The target was a bacterial transcriptional regulator of the XRE family. The site combined its N-terminus and first helix with a loop and helix farther along the chain, a surface mixing hydrophobic side chains with acidic ones.

Target sequence: MKTLGDTLKCAREEKELILRKVAAEVDIDQSLISKFEKNERKPTMEQIVRLAKFYGLPESELIINWYSEKIAEELKYTESTSEILKVAEEKINYYKAQENGK

Starting antibody Fv: VH: QVQLQESGPGLVKPSQTLSLTCSFSGFSLSTFGVAVGWIRQPSGKGLEWLAYIYYNDEKFYNPSLKSRLTISKDTSKNQVSLKITSVTAADTAVYFCARRTLSDALYWGQGTLVTVSS VL: DIQMTQSTSSLSASVGDRVTITCRASQRIDVSLAWYQQKPGKAVKLLIYYANKLESGVPSRFSGSGSGTDYTLTISSLQQEDFATYFCQQSWRSPLTFGQGTKLEIK

Computed backbone of the complex, before any changes:
Amino acid sequence: MKTLGDTLKCAREEKELILRKVAAEVDIDQSLISKFEKNERKPTMEQIVRLAKFYGLPESELIINWYSEKIAEELKYTESTSEILKVAEEKINYYKAQENGK
Amino acid sequence: QVQLQESGPGLVKPSQTLSLTCSFSGFSLSTFGVAVGWIRQPSGKGLEWLAYIYYNDEKFYNPSLKSRLTISKDTSKNQVSLKITSVTAADTAVYFCARRTLSDALYWGQGTLVTVSS
Amino acid sequence: DIQMTQSTSSLSASVGDRVTITCRASQRIDVSLAWYQQKPGKAVKLLIYYANKLESGVPSRFSGSGSGTDYTLTISSLQQEDFATYFCQQSWRSPLTFGQGTKLEIK
Repeated sequence: MKTLGDTLKCAREEKELILRKVAAEVDIDQSLISKFEKNERKPTMEQIVRLAKFYGLPESELIINWYSEKIAEELKYTESTSEILKVAEEKINYYKAQENGK
Repeated sequence: QVQLQESGPGLVKPSQTLSLTCSFSGFSLSTFGVAVGWIRQPSGKGLEWLAYIYYNDEKFYNPSLKSRLTISKDTSKNQVSLKITSVTAADTAVYFCARRTLSDALYWGQGTLVTVSS
Repeated sequence: DIQMTQSTSSLSASVGDRVTITCRASQRIDVSLAWYQQKPGKAVKLLIYYANKLESGVPSRFSGSGSGTDYTLTISSLQQEDFATYFCQQSWRSPLTFGQGTKLEIK
């Protein structure tokens, strides 16, 4: 299954760029970009925005993969994941209703 | 159920601008992550993507054609439009509207034939 | 760009036959592959995504398999309505690219 790291690596290879060039353009350490591509670390949301803009990638695709992979990593050894996610969605809807009521 | 339908002029003269409209239902362009785009197929040739537009107005164009393409959306009408300037016979094709899913698979329209001829 | 090759452009079969259509990528695409059905005058229909996931509402006689560079679409018992053109699409690397199609014709 294509990961956030795969997406970033494919984008860099498509443009025929070396890591050092990307690092200079997005102001992110070269070794950290390498770790993002290998799925060894997740970028911050601010770094996602800069990478999406630089590569010409849809920002929403990177954000969706970032959240979904982080959640999947947290839950990969947990039983009843479908029920956990259903309850999480209910809690999210409850939190949003409280913010709108303020 | 997702549905997309293309409309276009059928026949366009060389050097003119080709205008296409996609009308869709079963989803909204205001929804996070939603994208709609255009793909064409010249007779006897392969499919070629042209452009995509996202819910937040991010636009992506095929680099070989970018100077001639303009994609736009009207979220309230559930419509996406494509313009291709300075058309030639090479632009004769069936033009498809498509929505990208999160798996990068596509929901397609029926396609509309556009012929560029004097 | 990743080239997608369907080595058979046309295939003849009878109702009830088991039919296999192949698609090969020019590089590994790690199951980032979809299959489509196209009939004249109708919207193109998504059948399979992620190489083997059946799209909702698609009959279970359709199945997908493969990994790496080699992928197949199988129709286990061909029905009258299955005579159409079938093509694959990769989504591993931009741009999205497509096979040229395999036309399934009545024998």

All structures and outcomes here were computed, not measured, with each effect judged by comparing predicted interfaces. Numbering is sequential along each chain; binder residues are marked VH or VL, and unmarked residues are the target's.

The first variant combined VL D30I, S91E and W92Y. VL Asp30 had hydrogen-bonded to the Met1 backbone and sat near Asp6, while VL Ser91 grazed Lys2. VL Trp92 had covered Lys2, Asp6 and Cys10, with a backbone hydrogen bond to Lys2. Modeling suggested that the binder lost much of its affinity relative to the starting design. No reliable pose emerged, so the loss of the broad indole surface was only one possible cause.

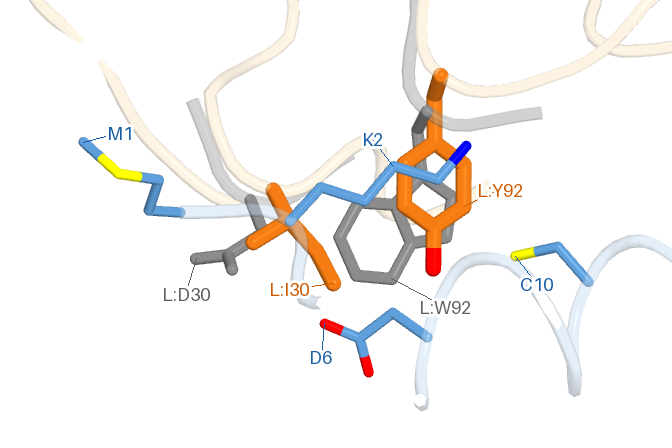
VL W92Y and D30I overlaid on the starting pose near Met1, Lys2, Asp6 and Cys10, with old side chains gray, new ones orange and target residues blue. In every panel, a dashed line is a polar contact in that particular model; the discussion ignores those that don't recur across predictions.

Next came VH F60K with VL R93S. VH Phe60 had rested on the Gly56, Leu57 and Pro58 loop, and VL Arg93 had formed a salt bridge with Glu13 and touched Glu14. With both replacements in, predicted affinity was far lower. The complex was too uncertain to read, though lysine plausibly made a poor substitute for a ring against that nonpolar loop.

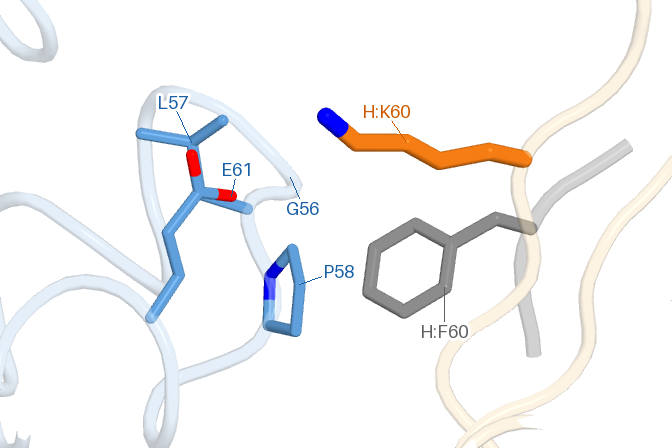
VH F60K beside Gly56, Leu57 and Pro58.

VH Y54I, VH D104K and VL R93K were tried together. VH Tyr54 had leaned on Pro58, VH Asp104 had sat near the like-charged Glu61, and VL Arg93 had paired with Glu13. I'd call this set a heavy loser for predicted binding. The Fv found no dependable placement, and any benefit of reversing the charge near Glu61 was apparently outweighed.

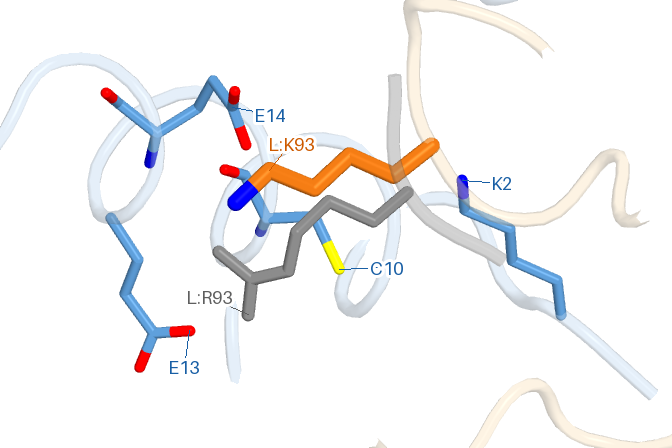
VL R93K overlaid on the starting pose near Cys10, Glu13 and Glu14.

Another variant paired VL D30I with W92R, changing the aspartate that bonded to Met1 and the tryptophan spanning Lys2, Asp6 and Cys10. The thing to know about this pair is that it greatly weakened the modeled interaction. Arginine might in principle have paired with Asp6, but it could also have repelled Lys2, and there was no trustworthy structure to settle the matter.

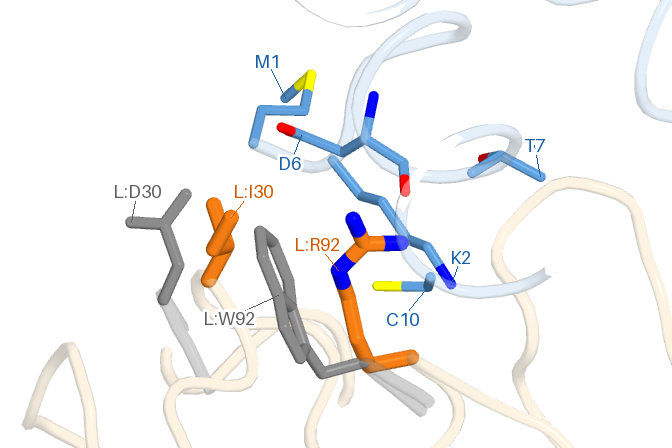
VL W92R and D30I overlaid on the starting pose near Met1, Lys2, Asp6 and Cys10.

VH F32M came with VL S94A. VH Phe32 had nestled against Ser60, Ile63 and Ile64, whereas VL Ser94 only brushed Glu14. Modeling pointed to a large loss of affinity and left the binding geometry unresolved. I suspected the phenylalanine replacement, since a flexible methionine may cover two isoleucines less well than a rigid ring.

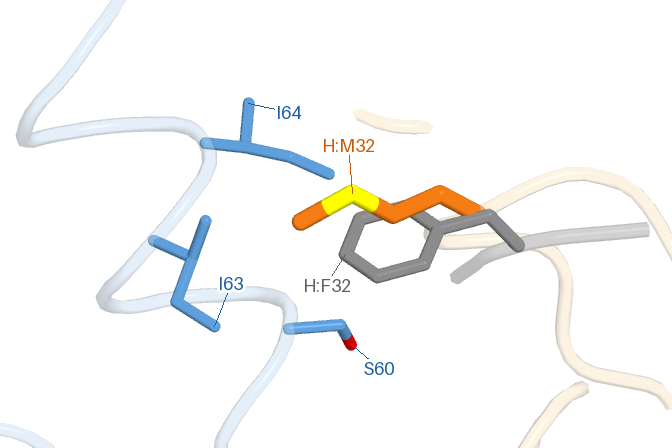
VH F32M beside Ser60, Ile63 and Ile64.

VH D104R and VL W92L replaced the aspartate near Glu61 and the tryptophan lying over Lys2, Asp6 and Cys10. Once they were in the sequence, expected affinity fell steeply. No new contacts could be assigned. Leucine kept the position hydrophobic, so the indole's size or shape may have mattered, although the added arginine could also have been responsible.

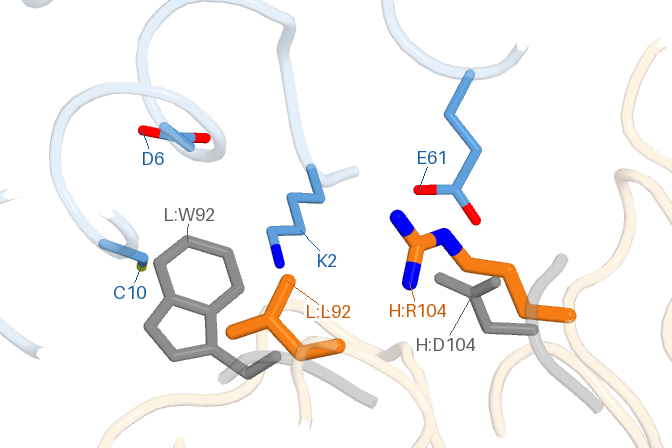
VL W92L and VH D104R overlaid on the starting pose with Lys2, Asp6, Cys10 and Glu61.

VH F32I and F60Y then altered two phenylalanines, the first on the helix at Ser60, Ile63 and Ile64, the second on the loop from Gly56 to Pro58. On the prediction, I'd call this pair a loser by a wide margin. Both replacements were chemically mild, yet no convincing pose remained, which suggested a close shape requirement at one or both positions.

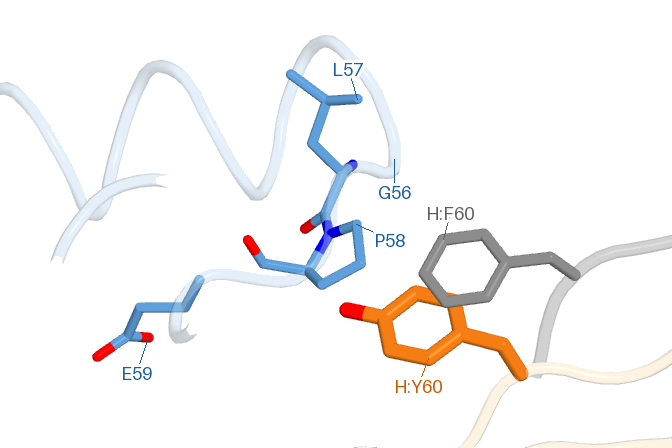
VH F60Y beside Gly56, Leu57, Pro58 and Glu59.

The same helix and loop contacts were changed by VH F32Y and F60S, along with VL V31G at a valine that skimmed Met1. Together they sharply weakened the computed interaction, and the Fv could not be placed with confidence. A hydroxyl near the isoleucines, lost bulk over the loop or a floppier CDR-L1 could each have contributed.

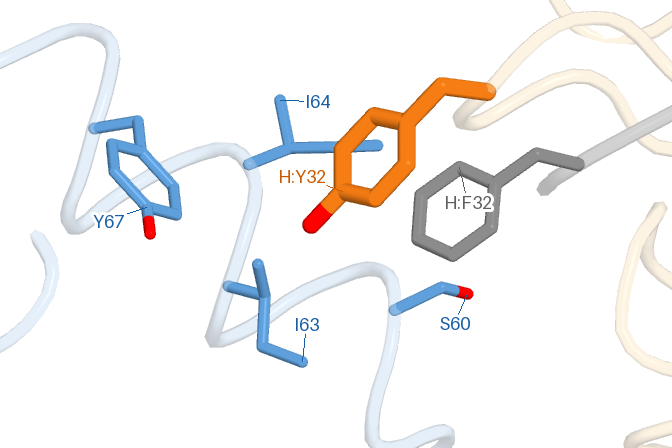
VH F32Y beside Ser60, Ile63, Ile64 and Tyr67.

VH R100K and VL R93L replaced two arginines. VH Arg100 had made no consistent target contact, while VL Arg93 had engaged Glu13 and Glu14. Modeling suggested that the binder gained affinity, and this variant became the working design.

VH Lys100 formed a salt bridge with Glu61, and VL Leu93 settled against Cys10. VH Tyr54 also picked up contact with Glu61, VH Phe60 let go of Gly56, and VL Asp30 no longer sat close to Asp6. The Glu13 salt bridge was evidently dispensable here. The new charge pair and the hydrophobic contact probably repaid its loss, though their shares could not be separated.

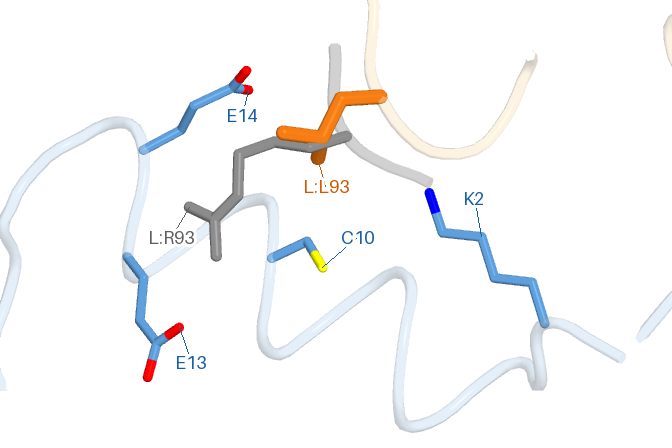
VL R93L among Lys2, Cys10, Glu13 and Glu14.

On that background came VH Y54E and VL V31L. VH Tyr54 had lain against Pro58 and Glu61 and hydrogen-bonded to the latter, while VL Val31 hardly reached Met1. With these in place, predicted affinity was far below that of the working design. There was no credible pose to inspect, but trading a ring that donated a hydrogen bond for another carboxylate near Glu61 seemed the likelier problem.

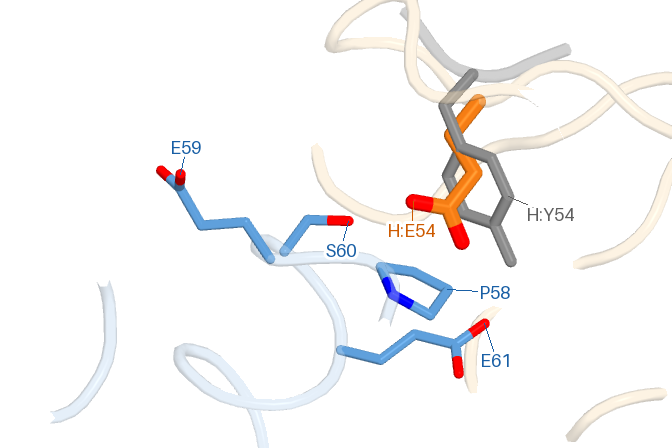
VH Y54E overlaid on the working design's pose near Pro58, Glu59, Ser60 and Glu61.

VL Y50W, W92E and S94K followed. VL Tyr50 had contacted Met1, VL Trp92 still covered Lys2, Asp6 and Cys10, and VL Ser94 lay at the edge of Glu14. I'd rate the trio a severe loser for modeled binding. Its geometry was uncertain, but glutamate would have removed the aromatic surface and brought negative charge toward Asp6.

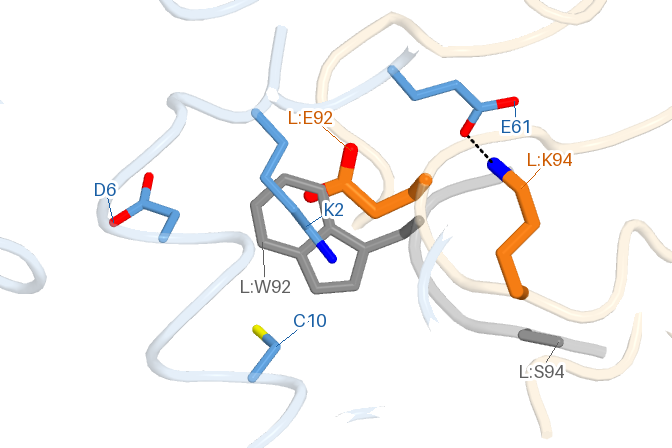
VL W92E and S94K with Lys2, Asp6, Cys10 and Glu61.

VH Y55K and VL S94I changed a tyrosine resting on Ser60 and the serine that brushed Glu14. The main point about this pair is that it weakened the predicted interaction, though less drastically than the previous variant. Neither new side chain held a lasting contact, while VH Glu58 gained one with Pro58. Losing the ring against Ser60 was a reasonable explanation.

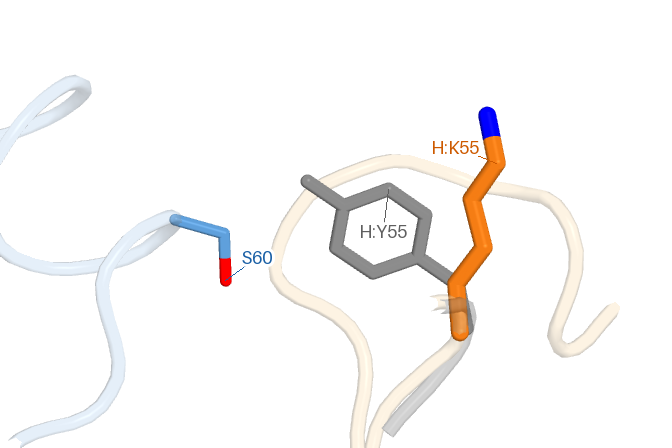
VH Y55K beside Ser60.

The next variant carried VH E58Q, T101I and L102V. VH Glu58 had hydrogen-bonded to the backbone of Glu59 while sitting near its negative charge. VH Thr101 had no regular partner, and VH Leu102 by then only grazed Ile64. Modeling indicated a gain in affinity, so all three joined the working design.

VH Gln58 hydrogen-bonded to the backbones of both Leu57 and Glu59. VH Ile101 made no stable contact, and VH Val102 stayed marginal at Ile64. The amide offered the most visible explanation, since it removed a repulsion and could both donate and accept hydrogen bonds, but an effect of the other two on CDR-H3 shape remained possible.

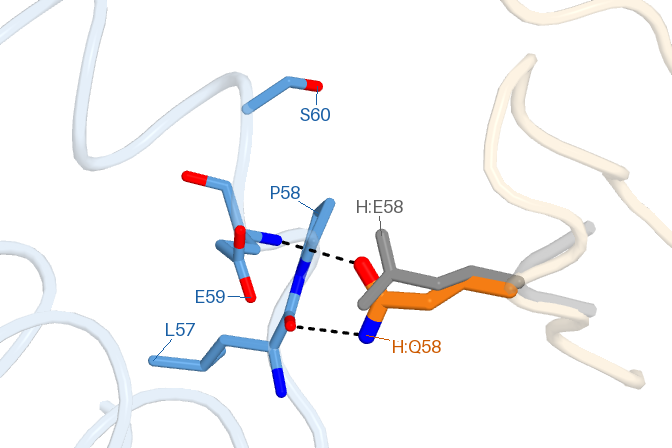
VH E58Q beside Leu57, Pro58, Glu59 and Ser60.

VH Y55H was then combined with VL V31T and L96P. VH Tyr55 had rested on Ser60, VL Val31 now lay against Met1, and VL Leu96 had no persistent target contact. Once these were in, predicted affinity was higher, and they too were carried forward.

VL Thr31 hydrogen-bonded to the Met1 backbone, and VL Asp30 gained a backbone-to-backbone bond with the same residue. VH His55 touched Ser60 only lightly, and VL Pro96 did not engage the target. Threonine, about the size of valine but carrying a hydroxyl, plausibly helped secure the N-terminus, though it was not tested alone.

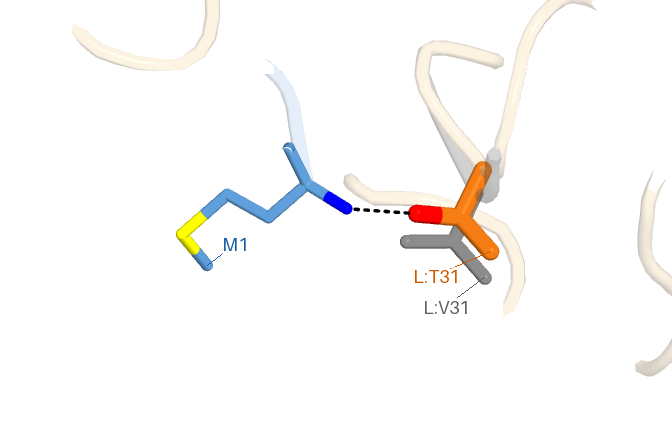
VL V31T beside Met1.

VH H55Y and F60K changed the histidine skimming Ser60 and the phenylalanine lying on Leu57 and Pro58. I'd call this pair a big loser for predicted binding, and it was not kept. VH Tyr55 regained its Ser60 contact and VH Lys60 hydrogen-bonded to the Gly56 backbone, but the ring's packing on the loop was gone, as was that of VH Tyr54 on Glu61. Since earlier working designs had tolerated VH Tyr55, I inferred that the lysine was the more likely cause.

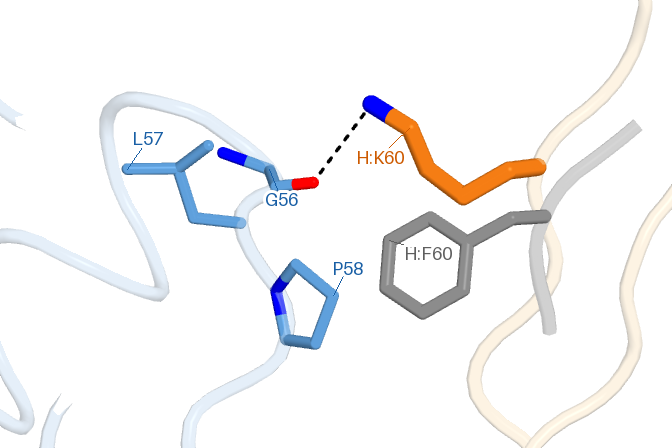
VH F60K with Gly56, Leu57 and Pro58.

The best design overall carried VH Y55H, E58Q, R100K, T101I and L102V, plus VL V31T, R93L and L96P. It was predicted to bind far better than the start, with moderate confidence in the modeled interface.

Final sequence: VH: QVQLQESGPGLVKPSQTLSLTCSFSGFSLSTFGVAVGWIRQPSGKGLEWLAYIYHNDQKFYNPSLKSRLTISKDTSKNQVSLKITSVTAADTAVYFCARKIVSDALYWGQGTLVTVSS VL: DIQMTQSTSSLSASVGDRVTITCRASQRIDTSLAWYQQKPGKAVKLLIYYANKLESGVPSRFSGSGSGTDYTLTISSLQQEDFATYFCQQSWLSPPTFGQGTKLEIK

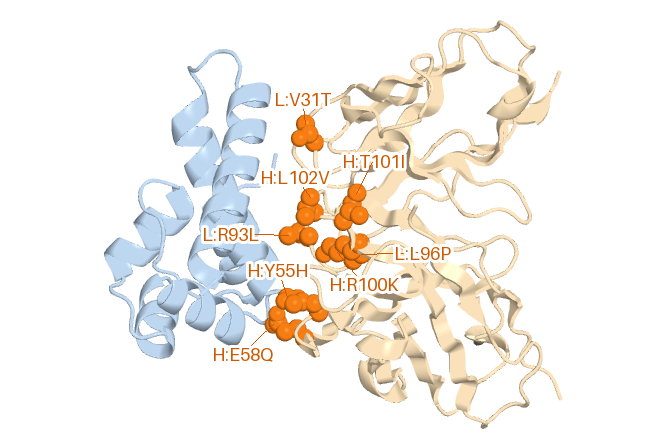
The whole final complex, with the target pale blue, the binder pale orange and side chains that differ from the start as orange spheres.

For this target, the predictions favored a set of aromatic contacts: VH Phe32 on Ser60, Ile63 and Ile64, VH Tyr54 on Pro58 and Glu61, VH Phe60 on Leu57 and Pro58, VL Tyr50 on Met1, and VL Trp92 across Lys2, Asp6 and Cys10. Every variant that replaced one of these fared far worse, even with another aromatic, although each also carried other replacements.

Around those rings, the models preferred a lysine at VH 100 to pair with Glu61, a neutral amide at VH 58 for the Leu57 and Glu59 backbones, a small hydroxyl side chain at VL 31 for the Met1 backbone, and a leucine at VL 93 against Cys10. They argued against putting acids at VH 54, VH 58 or VL 92, next to the target's own carboxylates, and against giving up a well-seated ring for a charge or a hydrogen bond.